User: A tryptophan stands out at this target's site, at the start of a glycine-rich helix. The target is a 2Fe-2S ferredoxin from Pseudomonadota, and the binder is a 94-residue minibinder.

Target sequence: MTVRLRAHHLLCLLTYVGKGYSPAFTANYDGIAERLSRGEDILLVSGPDDICAPLLGEPEPHCLRDGAAGRDRQAAEDVEALLARPIRHGIRVDLDAAILTRLRQAFSTGHVRKACGGCEWSGLCGAVASGGYRDARLRRPVDAQNRPI

Starting binder: MTKKERKKLEKLHYIATGEEEGLNYLENDDGTPMTPEEYDKLSKEERMELIDNQQKASKEYRKFARKLLGDDIDPEKDSDEVRKKIEEILEKDQ

Folding the sequences together gives this model.
Amino acid sequence: MTVRLRAHHLLCLLTYVGKGYSPAFTANYDGIAERLSRGEDILLVSGPDDICAPLLGEPEPHCLRDGAAGRDRQAAEDVEALLARPIRHGIRVDLDAAILTRLRQAFSTGHVRKACGGCEWSGLCGAVASGGYRDARLRRPVDAQNRPI
Amino acid sequence: MTKKERKKLEKLHYIATGEEEGLNYLENDDGTPMTPEEYDKLSKEERMELIDNQQKASKEYRKFARKLLGDDIDPEKDSDEVRKKIEEILEKDQ
Repeated sequence: MTVRLRAHHLLCLLTYVGKGYSPAFTANYDGIAERLSRGEDILLVSGPDDICAPLLGEPEPHCLRDGAAGRDRQAAEDVEALLARPIRHGIRVDLDAAILTRLRQAFSTGHVRKACGGCEWSGLCGAVASGGYRDARLRRPVDAQNRPI
Repeated sequence: MTKKERKKLEKLHYIATGEEEGLNYLENDDGTPMTPEEYDKLSKEERMELIDNQQKASKEYRKFARKLLGDDIDPEKDSDEVRKKIEEILEKDQ
């Protein structure tokens, strides 16, 4: 029903194209992207979220590394400033077409990418944004006349 | 560091930290910026290859940063610190 997301994953979702740490990770992420594309709400959480779930069974889960919380704080700050609304643990977000477009526009200009610094995936995310998000798996059509699925 | 190493570091740093305008990771074979129309004409396989190449550049930046700053530095954990140290190295080297 509701997708549990940590704050910096609001940014990672914008450019997700089916690539990730493992096939189990991308299978799970694809499912989450489909749920969000259908309009399921987000519940913002602290720590590991629904995207992290396949990693938690690993010996040293990436989502528990020390830098992840710092990325969450930076992303929450940037997205809160952009959307003029609280972005913190326990807040619900409806990632509708207008919000998704606004986040992608800000991501393309670099205004919300501070949390992505040093990220293993930073070059991929930049390339996806430069390509206009054409192959991004998260989609919210704005108008059936203009954006067939 | 050598001049070749400096040029490589500058390019990788630019890719890894996101450009001020965040824009042109995608280039045609001749080095000109790829337009959205040109990108849209590529096959999905070709588009994924371009994206994969930028991902490889990010991984290469992390390796280069460790070479310059020490193996115990984690660019993901301390991304702001690593970025600032790399910028200081680039300014000092000029």

What are the answers based on?

Reply: Every structure and binding outcome here is computed, not measured. Each step mutates the incumbent, the best design so far, and is compared with it.

User: In which direction does Arg47Ile + Glu76Asp push binding?

Reply: Sharply downward in the prediction, with no reliable pose. In the starting binder, Arg47 in helix 3 lies against target Arg134 and forms a salt bridge with Asp135, which isoleucine cannot do. The binder's loop residue Glu76 touches target Gly118, Cys119 and Glu120. Either mutation could be responsible.

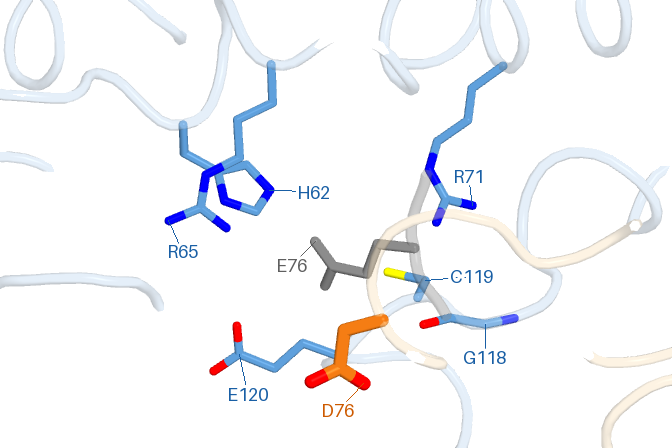
Glu76Asp laid onto the earlier pose near target Arg71 and Gly118 to Glu120, with the old side chain gray, the new one orange and target residues blue. Throughout, dashed lines are the polar contacts of just the one model drawn; the description keeps to bonds found in a majority of the models.

User: What would you anticipate from Ala16Glu + Ile51Val?

Reply: Essentially no change in predicted binding, so the incumbent stays. In binder helix 1, position 16 trades a backbone hydrogen bond to target Ser122 for glancing contacts. In helix 3, the smaller Val51 still reaches target Leu124 and Val128, as isoleucine does.

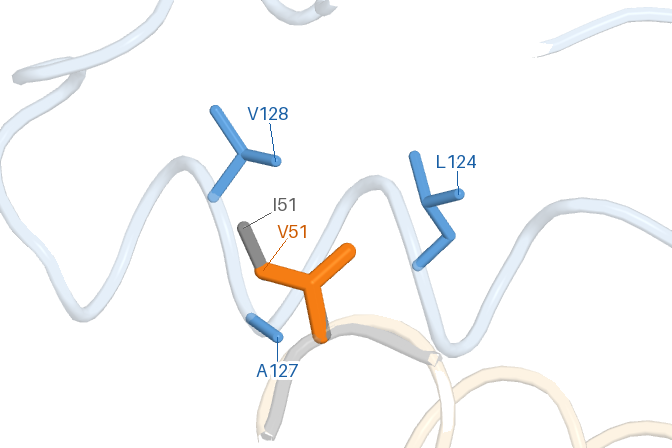
Ile51Val beside target Leu124, Ala127 and Val128.

User: I'm worried Ile15Phe + Met48Phe might wreck binding. Should I be?

Reply: No, the pair is predicted to enhance it and becomes the incumbent. In binder helix 1, Ile15 only grazes the target, whereas Phe15 rests on target Gly123 and makes a backbone hydrogen bond with Gly118. In helix 3, Phe48 keeps methionine's contact with target Asp135 and adds Val17 and Lys19. Both rings plausibly cover more surface, but their contributions cannot be separated.

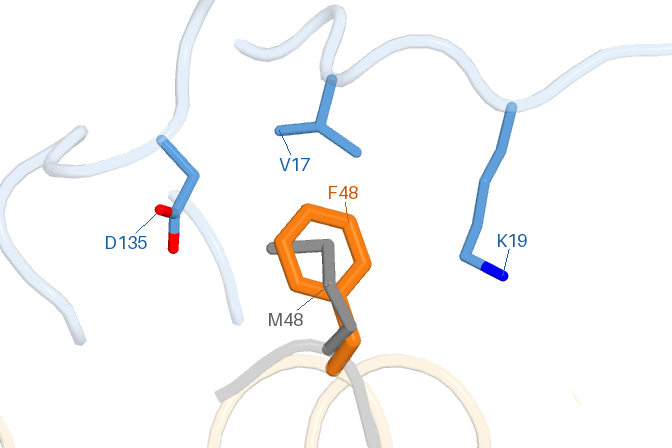
Met48Phe beside target Val17, Lys19 and Asp135.

User: Does Glu76Asp alone bind less or more avidly than the incumbent?

Reply: More avidly, by prediction, and it is carried forward. The binder's Glu76 now forms a salt bridge with target Arg71 while pressing on Gly118 and Cys119. Aspartate keeps the bridge without those contacts, so the shorter acid may fit more easily. This casts suspicion on Arg47Ile in the first step, though the background differs.

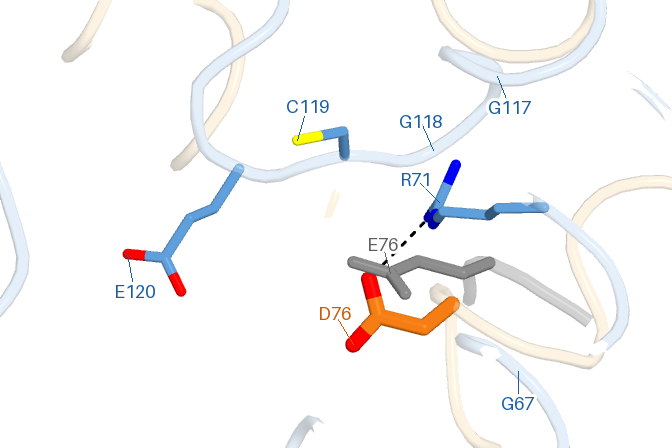
Glu76Asp near target Arg71, Gly118 and Cys119.

User: Were the binder to carry Asp71Glu + Asp76Glu, how would it fare?

Reply: Likely worse than the incumbent, so both are dropped. Binder position 71, in a loop, has no lasting target contact with either acid. Glu76 gains hydrogen bonds to target His62 and Arg71, but loses the salt bridge and approaches the like-charged Glu120, which may be the cost.

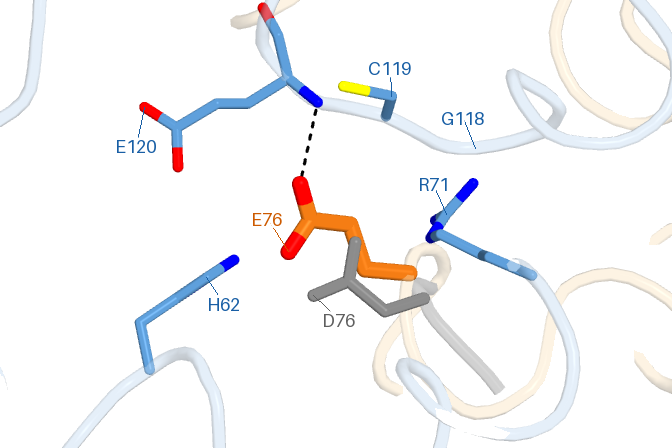
Asp76Glu among target His62, Arg71, Cys119 and Glu120.

User: Which way does Ser79Arg move binding?

Reply: Downward in the model, so serine stays. In binder helix 4, Ser79 just brushes target Gly117 and Gly118. Arginine lies on Gly117 and hydrogen-bonds to the Ala115 backbone, but also brings its charge near target Arg71. In this arrangement, the new contacts apparently do not pay their way.

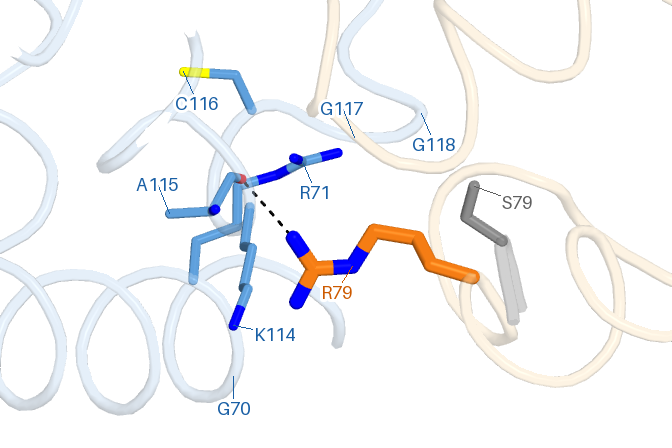
Ser79Arg near target Arg71, Ala115 and Gly117.

User: If you tried Leu26Ser + Ser58Arg, what would you expect?

Reply: A steep predicted decline, with no trustworthy pose, so neither is kept. The binder's loop residue Leu26 covers target Ala127 and Ser130, while Ser58 in helix 3 hydrogen-bonds to the backbone of target Glu120 and Gly123. Serine at 26 would remove a nonpolar contact, and arginine may be too large at 58.

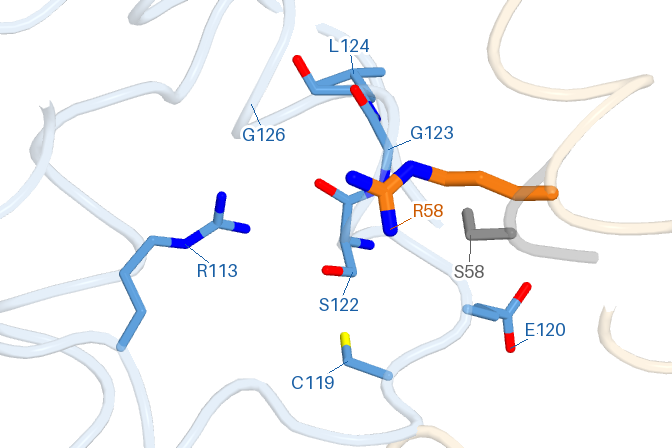
Ser58Arg laid onto the earlier pose beside target Glu120, Ser122 and Gly123.

User: Should I worry about Leu26Ala?

Reply: Yes, binding is predicted to worsen, and leucine stays. Alanine loses target Ala127 and scarcely reaches Ser130, while the neighbouring binder Tyr25 loses its hydrogen bond to target Arg113. Leucine's bulk probably both covers the target helix and steadies this loop.

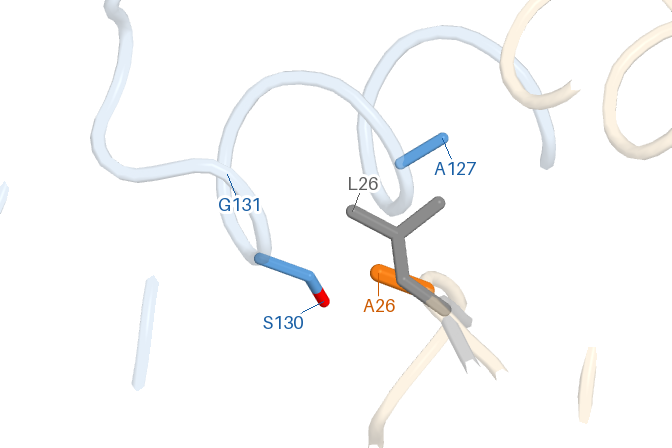
Leu26Ala beside target Ala127, Ser130 and Gly131.

User: Is the Ile51Leu + Pro75Leu variant a less or more avid binder?

Reply: More avid in the prediction, making it the new incumbent. The binder's Leu51 keeps target Leu124 and Val128 and adds Ala127, suggesting a fuller fit on this nonpolar patch. Loop position 75 only skims the target either way, but nearby binder Lys77 now touches target Asp66. Removing proline may let the loop shift, so either mutation could contribute.

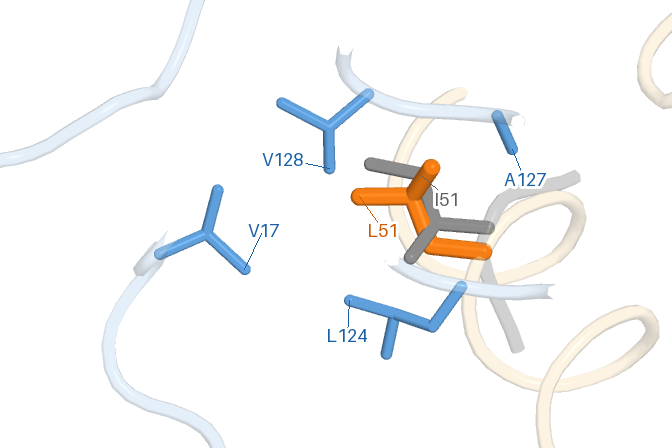
Ile51Leu beside target Leu124, Ala127 and Val128.

User: How would Ser79Arg fare in this incumbent?

Reply: Likely better, and it is carried forward. Here the binder's Ser79 has no lasting target contact. Arginine lies against target Gly117 and Arg71, despite the like charge, and hydrogen-bonds to the backbone of Lys114 instead of Ala115. The two mutations just adopted may position it differently, which would explain the reversal.

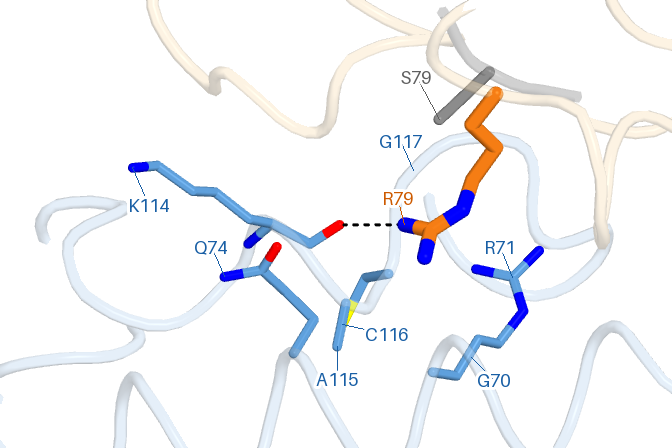
Ser79Arg near target Arg71, Lys114 and Gly117.

User: Where does Pro36Leu + Asp76Glu take binding?

Reply: Downward, as modelled, so the incumbent stands. Position 36 in binder helix 2 touches target Gly131 with either residue. Glu76 keeps the salt bridge to target Arg71 but no longer nestles against it. That looser fit may matter, as may the loss of proline.

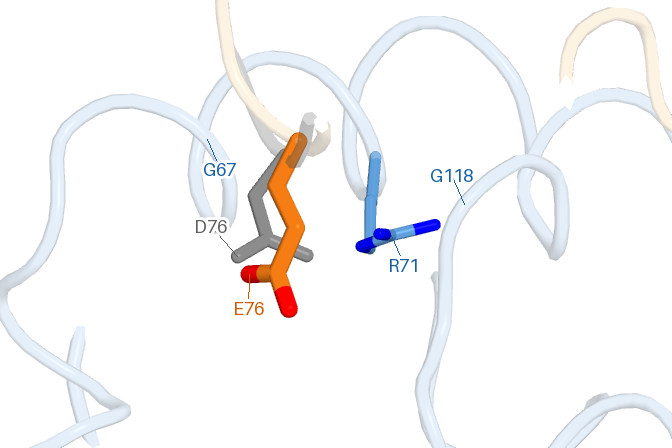
Asp76Glu near target Gly67, Arg71 and Gly118.

User: What do you anticipate for Phe64Trp + Ile86Leu?

Reply: Essentially unchanged predicted binding, and neither is adopted. These positions, in binder helices 3 and 4, make no sustained target contact before or after, and both remain hydrophobic.

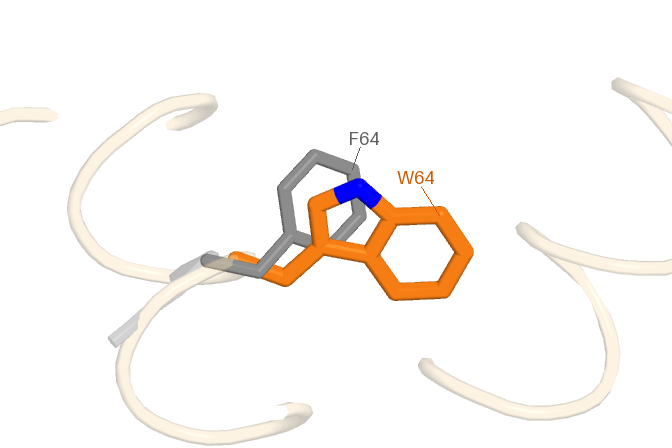
Phe64Trp, with no target residue close enough to draw.

User: Could Ala57Leu + Asp76Glu damage binding?

Reply: Yes, it is predicted to weaken, and the pair is dropped. Position 57 in binder helix 3 stays clear of the target. Glu76 again keeps its salt bridge but loses close packing with target Arg71, and binder Arg79 loses that packing too. The longer acid is the likelier cause, though Leu57 is not tested alone.

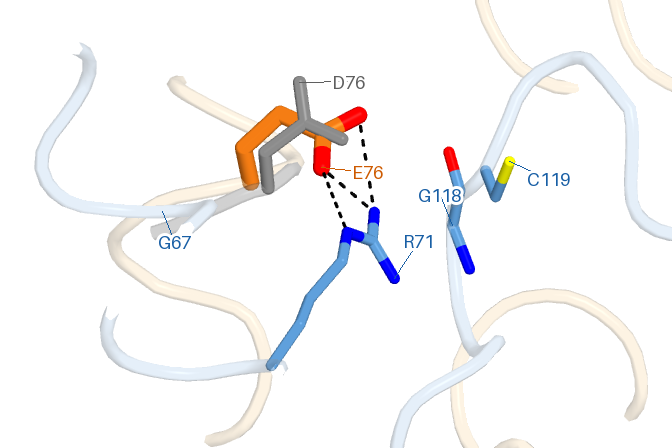
Asp76Glu near target Arg71, Gly118 and Cys119.

User: Does Ile86Leu alone bind less or more avidly?

Reply: About equally, by prediction, so the incumbent remains. Neither isomer engages the target from this spot in binder helix 4. That suggests Phe64Trp is also close to neutral.

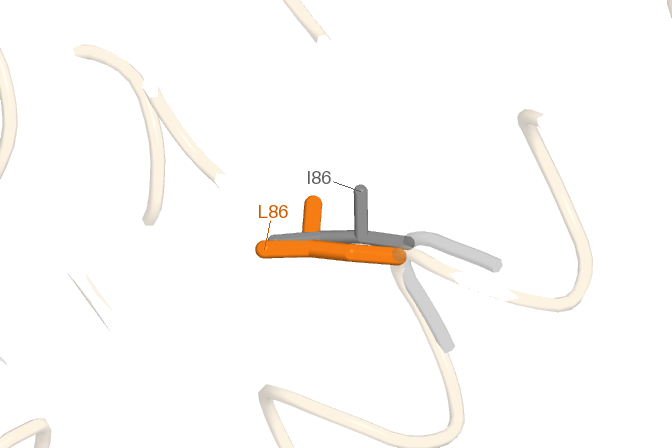
Ile86Leu, with no target residue near enough to show.

User: Were the binder to carry Asp52Glu + Gln55Ala, how would it compare?

Reply: Likely far worse, and neither is kept. Both sit in binder helix 3. Glu52 preserves the salt bridge to target Lys19, but Ala55 touches only Leu124, whereas glutamine also reaches Trp121. Binder Phe15 also loses its packing and hydrogen bond with target Gly118. Shortening residue 55 seems the likelier cause, but it is not isolated.

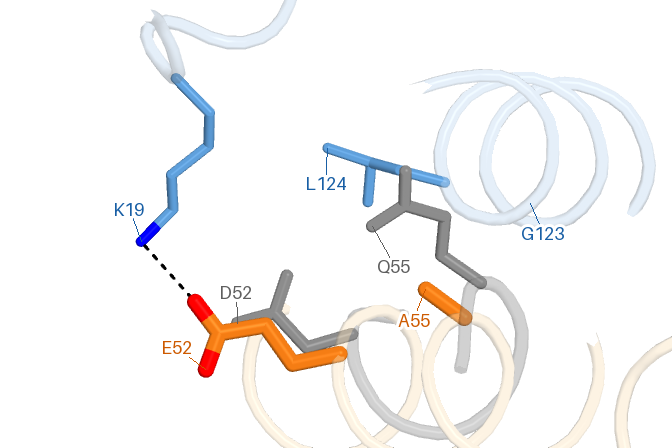
Asp52Glu + Gln55Ala near target Lys19, Gly123 and Leu124, with the old binder laid onto the new pose.

User: Which design comes out best?

Reply: The one carrying Ile15Phe + Met48Phe + Ile51Leu + Pro75Leu + Glu76Asp + Ser79Arg. It is predicted to bind far better than the start, with a confidently modelled interface.

Final binder: MTKKERKKLEKLHYFATGEEEGLNYLENDDGTPMTPEEYDKLSKEERFELLDNQQKASKEYRKFARKLLGDDIDLDKDRDEVRKKIEEILEKDQ

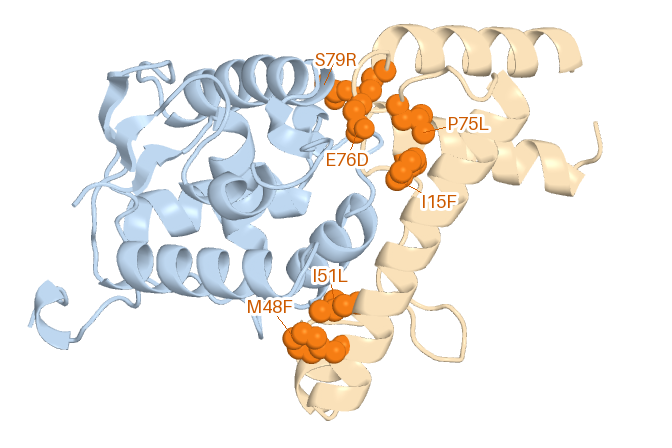
The final complex, with the target pale blue, the binder pale orange and side chains that differ from the start as orange spheres.

User: So what does this target want from a binder?

Reply: The predictions favor close cover of the target helix running from Trp121 to Gly131. The binder supplies it with leucines at 26 and 51, Tyr25, Gln55 reaching the tryptophan, and a small Ser58 hydrogen-bonding to the backbone. Phenylalanines at binder positions 15 and 48, favored as a pair, extend that cover to target Gly118 and Val17.

Around this centre, the predictions favor matched charges: binder Asp40 with target Arg134, Arg47 with Asp135, Asp52 with Lys19, Lys77 with Asp66, and the short Asp76 with Arg71. Binder Arg79 helps only in the background containing Leu51 and Leu75.

They argue against shrinking binder Leu26 or lengthening Asp76. Evidence from paired mutations also cautions against removing the charge at 47, trimming Gln55 or putting a bulky residue at 58. Conservative swaps at 64 and 86, away from the target, offer little.